The target is a bacterial head-tail adaptor protein, or possibly one domain of it. Its site is a stretch of exposed strands that mixes hydrophobic and charged side chains, bordered by acidic residues in helices.

Target sequence: MECQITLIHPGEKPEDDEKTVVFAEMNPVGRDEFQSAGVNGYKAECQFVIWAEEYDEQPELLAGNKRLTIYRTYGARPDGKIELYAAERVGNHGR

The starting design is a helical minibinder of 84 residues: MKKDLNAAIAILAEYAQATGDREAARLVRELLILQRRLYEREAQERILEILREGLRVMEERGGISRRDLEAYKRALKGFEEAVN

In silico complex, binder last:
């Protein structure tokens, strides 16, 4: 599913966040990734696929009204895209 | 050049979402398409035109804070200087 997400380098204050809006493909996570997210203390939520050249190692993203942590990446793929795996941390909601 | 464009797009996108302004949303979509070609002169010229149009939309229709409008103007000026 195509959507817009905002990649975030957090600042000291929310107003200091560096934001980059990109197009993304949003996909559900697979079985292996669900297992990996649990081990790292994250609830697996979504995979986002973007152009690898648009990713600058941002640790967080906004999707809709949700602020998510990027806990794993895979790429670049041969087609020039990178997979971002993002979720809320298990047992705690960041704002 | 890229940082300035990113900042401007983020401000315009937040504006479009907060106000529901369809023209602002359309401009954001065009900018996202063009940013992948950022280093092509043709795309840079078109991006600059769209950023200027975004400024006009926000100024004419209101609904943007003074702080965000000033930030947008700084990003636009920075982008303009980098292109030239």
């Amino acid at each position: 599913m195509e959507c817009q997400i905002t990649l975030i380098h957090p600042g000291e204050k929310p107003e200091d966040d560096e934001k980059t809006v990109v197009f993304a493909e949003m996909n559900p996570v697979g079985r292996d990734e669900f297992q990996s997210a649990g081990v790292n203390g994250y609830k697996a939520e979504c995979q986002f696929v973007i152009w690898a050249e648009e990713y600058d190692e941002q640790p967080e993203l906004l999707a809709g009204n949700k602020r998510l942590t990027i806990y794993r990446t895979y790429g670049a793929r041969p087609d020039g895209k990178i997979e971002l795996y993002a979720a809320e941390r298990v047992g705690n909601h960041g704002r | 050049m890229k940082k300035d464009l990113n900042a401007a797009i983020a401000i315009l996108a937040e504006y479009a979402q907060a106000t529901g302004d369809r023209e602002a949303a359309r401009l954001v979509r065009e900018l996202l398409i063009l940013q992948r070609r950022l280093y092509e002169r043709e795309a840079q010229e078109r991006i600059l035109e769209i950023l200027r149009e975004g400024l006009r939309v926000m100024e004419e229709r209101g609904g943007i804070s003074r702080r965000d409008l000033e930030a947008y103007k700084r990003a636009l000026k920075g982008f303009e200087e980098a292109v030239n």

All structures and changes in binding described here come from a computer model that assesses predicted interfaces, and none has been measured.

In the binder's first helix, K3 and E14 form salt bridges with target E18 and K19, N6 lies against target T20 and hydrogen-bonds to it, and I9 and A10 touch target V21 and K19 respectively. In the second helix, R29, L32 and I33 gather around target F23, Q35 hydrogen-bonds to the backbone of target V21, and R36 rests on target W51. Each step makes substitutions in the binder and is compared with the baseline, the best design up to that point. A substitution is carried forward only if its step yields a new baseline.

Step 1. What does L32S, in the second helix, do to the starting design?

Prediction: The variant is a much poorer predicted binder. L32 nestles against target Q4, V21, V22 and F23, and with serine the model finds no reliable placement for the binder. A small, polar side chain probably leaves this largely hydrophobic patch uncovered.

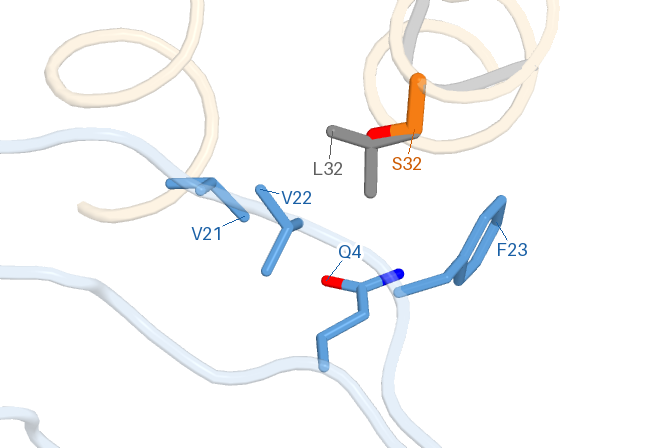
L32S laid onto the earlier pose near target Q4, V21, V22 and F23, with the old side chain gray, the new one orange and target residues blue. The close-ups each come from a single predicted structure, whose polar contacts are dashed; only those that persist from model to model count as bonds in the text.

Step 2. How does the design respond to R29D, about a helical turn away?

Prediction: It is neither a better nor a poorer predicted binder. Arginine lies against target F23, whereas aspartate hydrogen-bonds to target Q4, and binder Q35 loses its bond to the V21 backbone. The gains and losses may offset each other, or this position may simply contribute little.

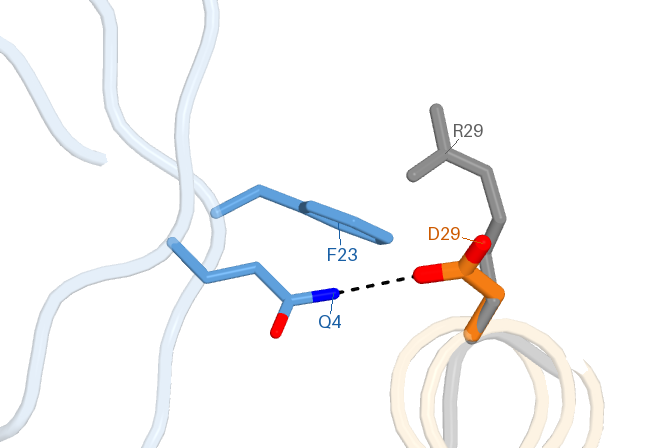
R29D with target Q4 and F23.

Step 3. What follows from N6A in the first helix?

Prediction: This gives a poorer predicted binder. Alanine suits a helix, but its methyl group cannot make the hydrogen bond that asparagine offers target T20, and it has less surface to set against that residue. Either loss could explain why the modelled pose becomes uncertain.

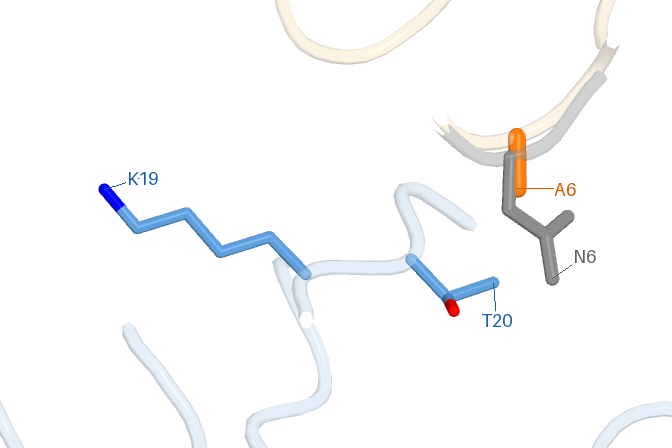
N6A with target K19 and T20.

Step 4. What is the effect of Y39R, in the loop after the second helix?

Prediction: The result is a better predicted binder and becomes the baseline. Neither tyrosine nor arginine keeps a steady contact with the target, and the salt bridge from binder K3 to target E18 disappears, so the contacts do not explain the gain. Added positive charge may suit an acidic target, but that is conjecture.

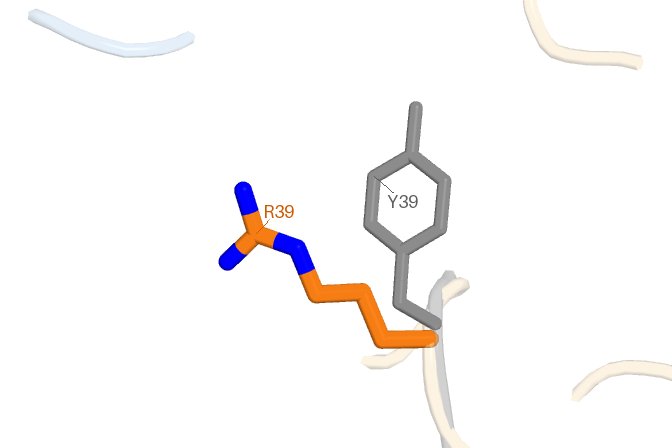
Y39R, with no target residue close enough to be drawn.

Step 5. How does E14R + L32E compare with the baseline, which now carries Y39R?

Prediction: It is a far poorer predicted binder, with no dependable pose. E14R turns the salt-bridge partner of target K19 into a like charge, while L32E puts a carboxylate where leucine covers target V21 and F23. Both are plausible causes, and this step cannot separate them.

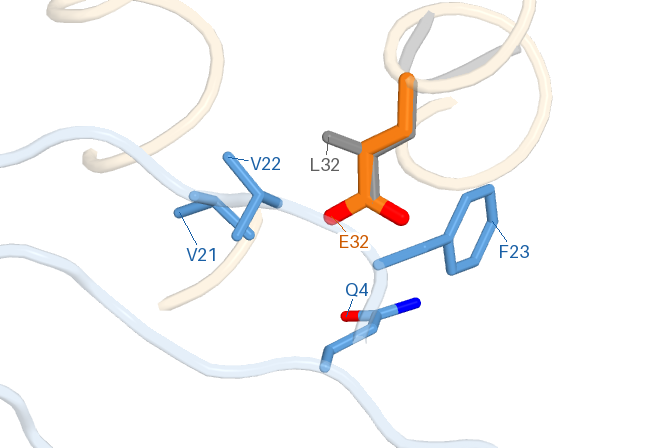
L32E laid onto the earlier pose, with target Q4, V21, V22 and F23.

Step 6. What happens with L32N?

Prediction: Asparagine makes for a much poorer predicted binder, and the model cannot settle on a complex. It is close to leucine in size but presents a polar amide to the patch around target V21 and F23. This suggests that occupying the space is not enough and that hydrophobic character matters.

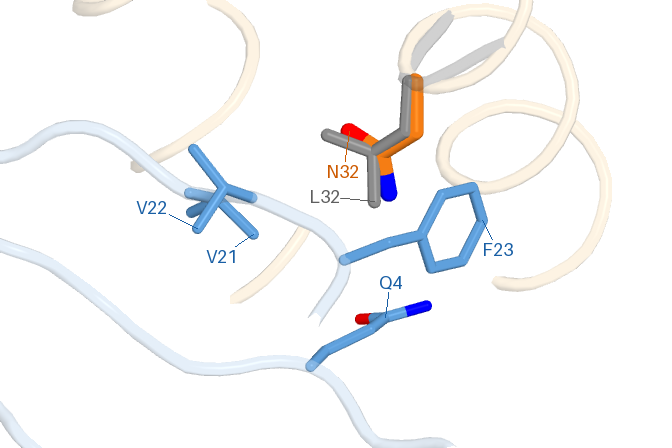
L32N laid onto the earlier pose, with target Q4, V21, V22 and F23.

Step 7. Where does N6D + R29V leave the design?

Prediction: The pair leaves a far poorer predicted binder whose placement is unresolved. Aspartate keeps the shape of N6 but cannot donate a side-chain hydrogen bond to target T20, and valine replaces the long arginine on target F23 with a branched residue less suited to a helix. Steps 2 and 3 make position 6 the likelier cause, although neither substitution is tested alone.

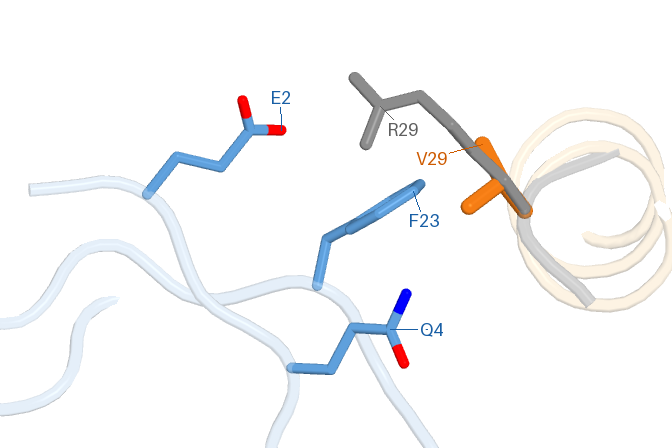
R29V laid onto the earlier pose, with target E2, Q4 and F23.

Step 8. What does N6A do when Y39R is present?

Prediction: Here it produces a much poorer predicted binder, again without a trustworthy pose. As in step 3, the amide that touches and hydrogen-bonds to target T20 is removed. Seeing a loss in both backgrounds strengthens the inference that this contact helps position the first helix.

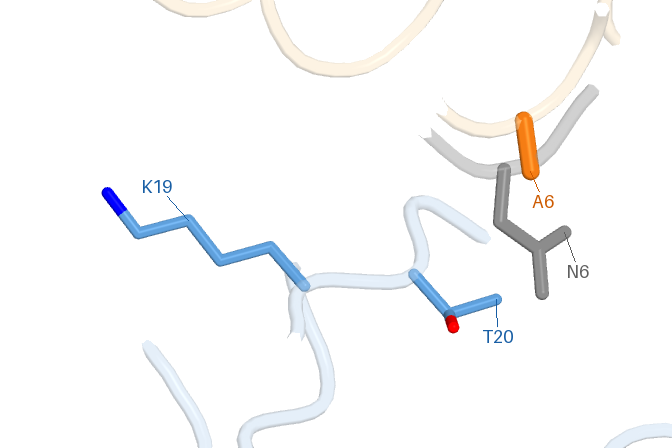
N6A with target K19 and T20.

Step 9. How do the neighboring substitutions I9Y + A10Q fare?

Prediction: Together they make a far poorer predicted binder, for which no convincing complex emerges. In the baseline, I9 sits against target V21 and A10 only grazes target K19 and V21. Both replacements are larger and more polar, so they may hold the helix away from the strand, though the share of each is unknown.

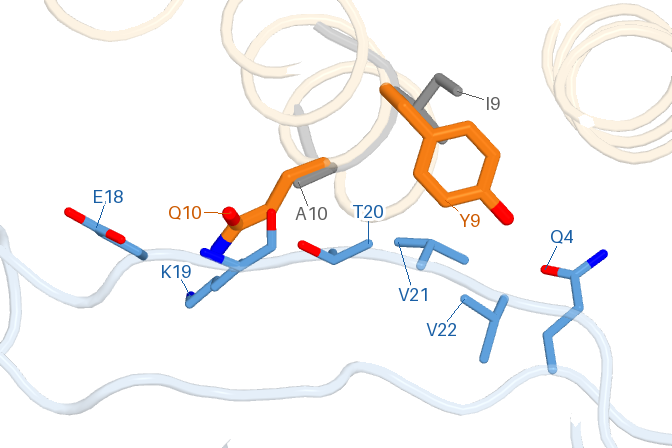
I9Y + A10Q laid onto the earlier pose, with target residues including K19, T20 and V21.

Step 10. What comes of E49R, a charge reversal in the third helix?

Prediction: The variant is a comparable predicted binder, and the baseline stays. Position 49 has no lasting target contact with either side chain. Elsewhere, binder K3 regains its salt bridge to target E18 and binder Q35 loses its bond to the V21 backbone. Extra positive charge, at least here, brings no predicted benefit.

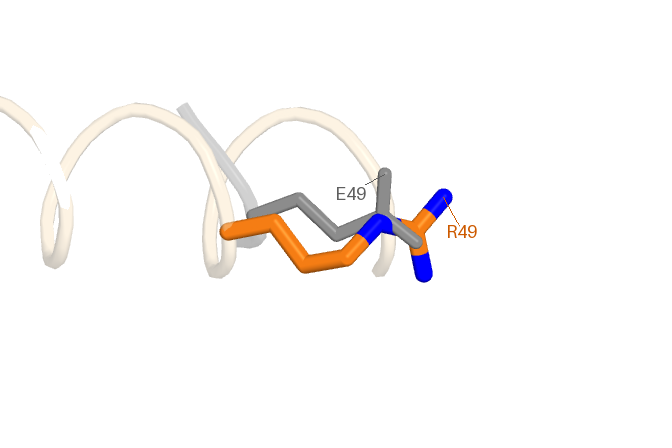
E49R, with no target residue close enough to be drawn.

Step 11. What does the model make of N6Y + R67H?

Prediction: This is a much poorer predicted binder, and its pose is in doubt. Tyrosine puts a bulky ring where the compact asparagine meets target T20, while R67, in the fourth helix, has no steady target contact in the baseline. Suspicion therefore falls on N6Y, but an effect of R67H cannot be excluded.

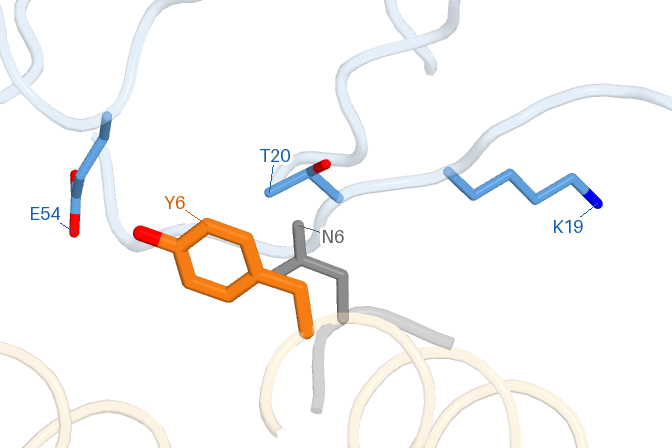
N6Y with target K19, T20 and E54.

Step 12. How does R29E compare?

Prediction: It is about as good a predicted binder as the baseline and is not kept. Glutamate only brushes target Q4 and F23, giving up the fuller contact of arginine with the ring. Meanwhile binder R36 gains a salt bridge to target E54, and binder R67 comes to rest on target E15. As in step 2, the arginine at 29 appears dispensable.

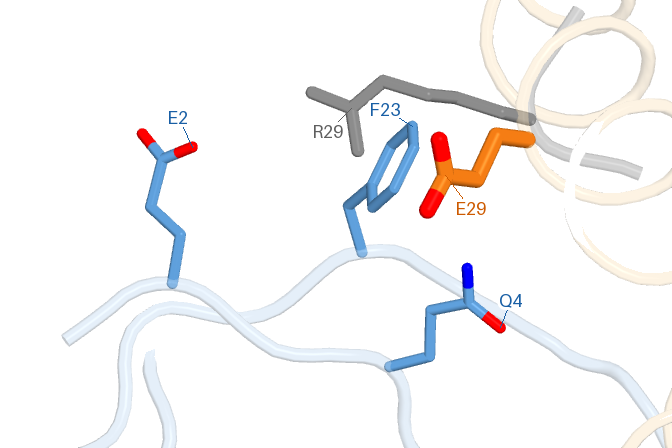
R29E with target E2, Q4 and F23.

Step 13. What is the result of E14D in the first helix?

Prediction: The design becomes a poorer predicted binder. E14 forms a salt bridge with target K19, but aspartate, shorter by a methylene, scarcely reaches that lysine. Binder Q35 also loses a hydrogen bond that it makes to target E54 in the baseline. Since the charge is unchanged, reach is the likely issue.

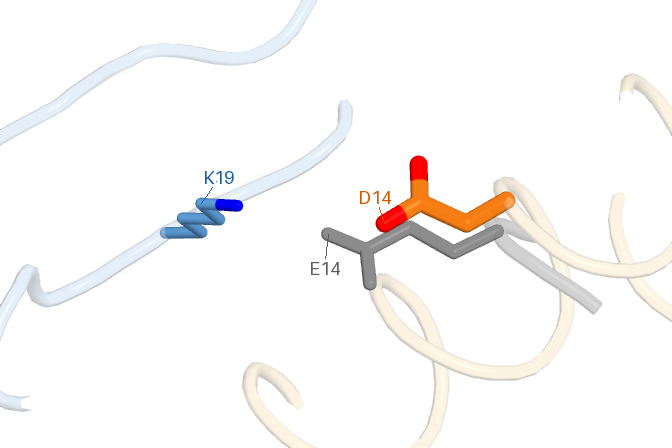
E14D with target K19.

Step 14. What does L32D do?

Prediction: Aspartate yields a far poorer predicted binder that the model cannot place with confidence. Leucine's contact with target Q4, V21, V22 and F23 gives way to a short, charged side chain. Burying a carboxylate there would probably mean stripping away its water with no positive partner in return.

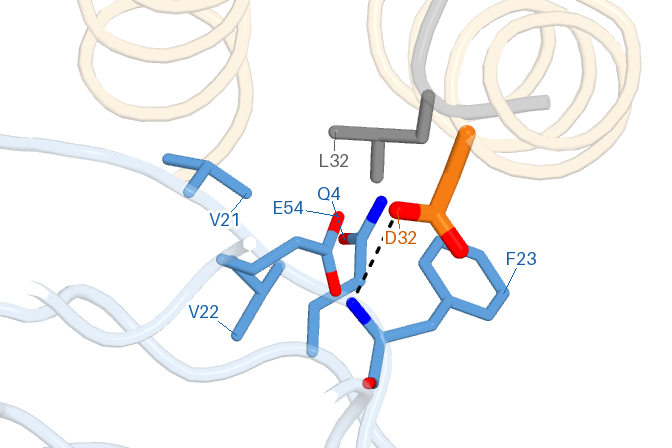
L32D with target Q4, V21, V22, F23 and E54.

Step 15. How does I9F affect the design?

Prediction: A much poorer predicted binder results, with no well-defined pose. Phenylalanine is hydrophobic like the isoleucine that touches target V21, but its ring is larger and rigid. The contact therefore seems to depend on shape, which also means that I9Y could have been enough to cause the loss in step 9.

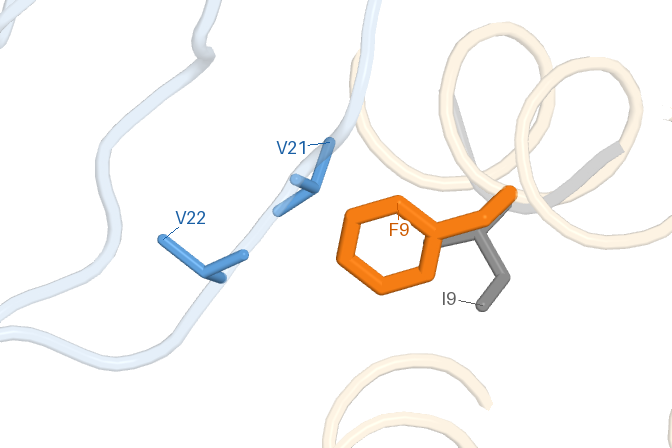
I9F laid onto the earlier pose, with target V21 and V22.

Step 16. What about L32Y?

Prediction: With tyrosine the design is a far poorer predicted binder, and its position on the target is uncertain. A ring might be expected to pair with target F23, but it may be too bulky for the space leucine fills among Q4, V21, V22 and F23, and it brings a polar hydroxyl. Taken with the other replacements, this points to a need for a hydrophobic side chain of moderate size.

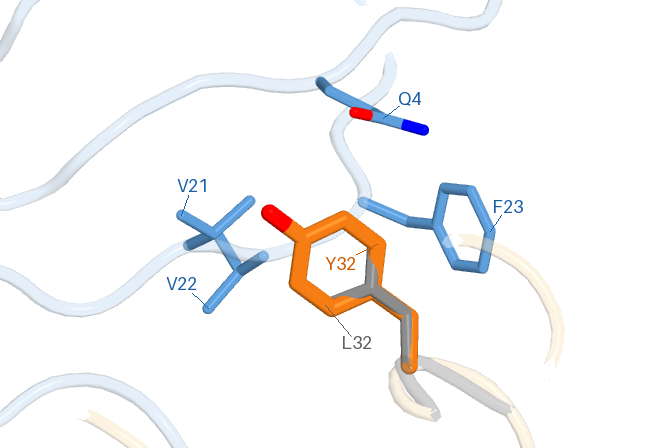
L32Y laid onto the earlier pose, with target Q4, V21, V22 and F23.

Step 17. What follows from I11T + Q35R, in the first and second helices?

Prediction: The combination is a much better predicted binder and becomes the baseline, joining Y39R. Q35 hydrogen-bonds to the target V21 backbone and to target E54. Arginine keeps the backbone bond and, being long and positive, forms a salt bridge with E54, while binder K3 recovers its bridge to target E18. Position 11 has no steady target contact before or after, so Q35R is the more plausible source of the gain, but no variant isolates it.

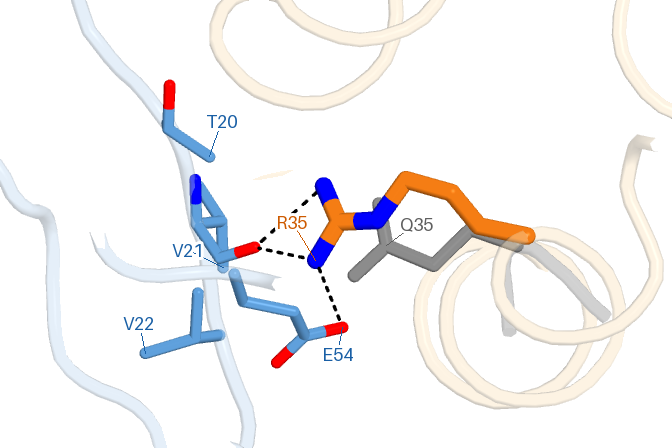
Q35R with target T20, V21, V22 and E54.

Step 18. How does A7I + R29A compare with this baseline?

Prediction: It is a similar predicted binder, so neither substitution is retained. A7 just skims target K19, and isoleucine makes no steady contact at all. At 29, alanine trades arginine's contact with target F23 for a faint touch on Q4 and F23. Unless the effects cancel, both positions have some latitude.

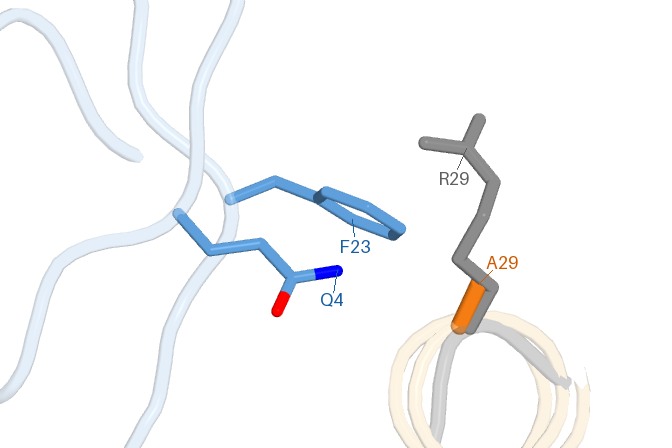
R29A with target Q4 and F23.

Step 19. What happens with I9T + A10V?

Prediction: The variant is a poorer predicted binder. The smaller, more polar threonine gives up the contact of I9 with target V21. Valine keeps the contact of A10 with target K19 and extends it to T20, but binder N6 no longer lies against T20. Lost hydrophobic contact at 9, crowding at 10, or both could be responsible.

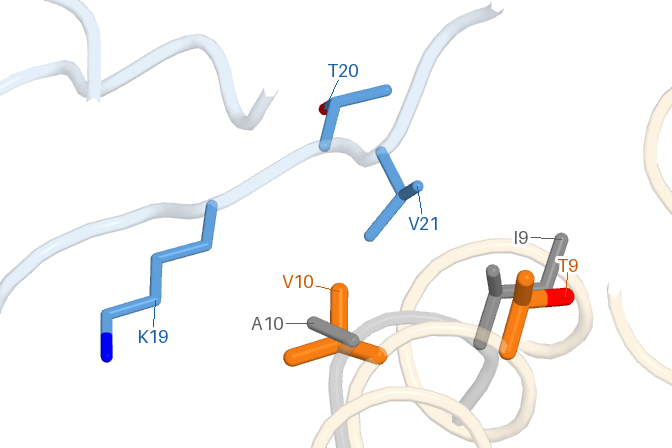
I9T + A10V with target K19, T20 and V21.

The best design is the one from step 17, which carries I11T + Q35R + Y39R. It is a much better predicted binder than the starting design, and its interface is modelled with confidence.

Final sequence: MKKDLNAAIATLAEYAQATGDREAARLVRELLILRRRLREREAQERILEILREGLRVMEERGGISRRDLEAYKRALKGFEEAVN

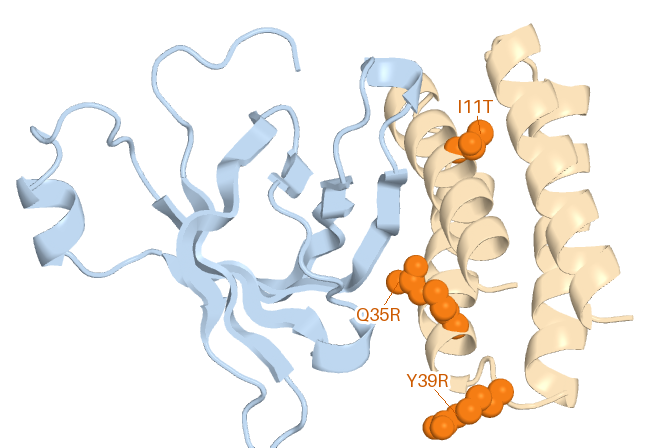
The whole final complex, with the target pale blue, the binder pale orange and the side chains that differ from the start as orange spheres.

For this target, the predictions favor closely fitting aliphatic side chains over the exposed strands. Binder L32 covers target Q4, V21 and F23, with I33 beside it on F23, and binder I9 meets V21. Polar, acidic and aromatic replacements at 32 are best avoided, as is a ring at 9. The compact N6 is preferred against target T20, although its hydrogen bond is absent from the final model. Alanine is the safest choice at 10, where larger residues appear only in paired substitutions.

Around this center, the predictions favor complementary charges with enough reach: glutamate rather than aspartate at binder position 14 for target K19, and arginine at 35 for target E54 and the V21 backbone, with the caveat that Q35R arrives together with I11T. The final model also pairs binder K3 with target E18 and binder R36 with target W51 and E53, though neither position is varied. Arginine at 39 is favored for reasons the contacts leave open, while positions 29 and 49 accept even a reversal of charge with little predicted effect.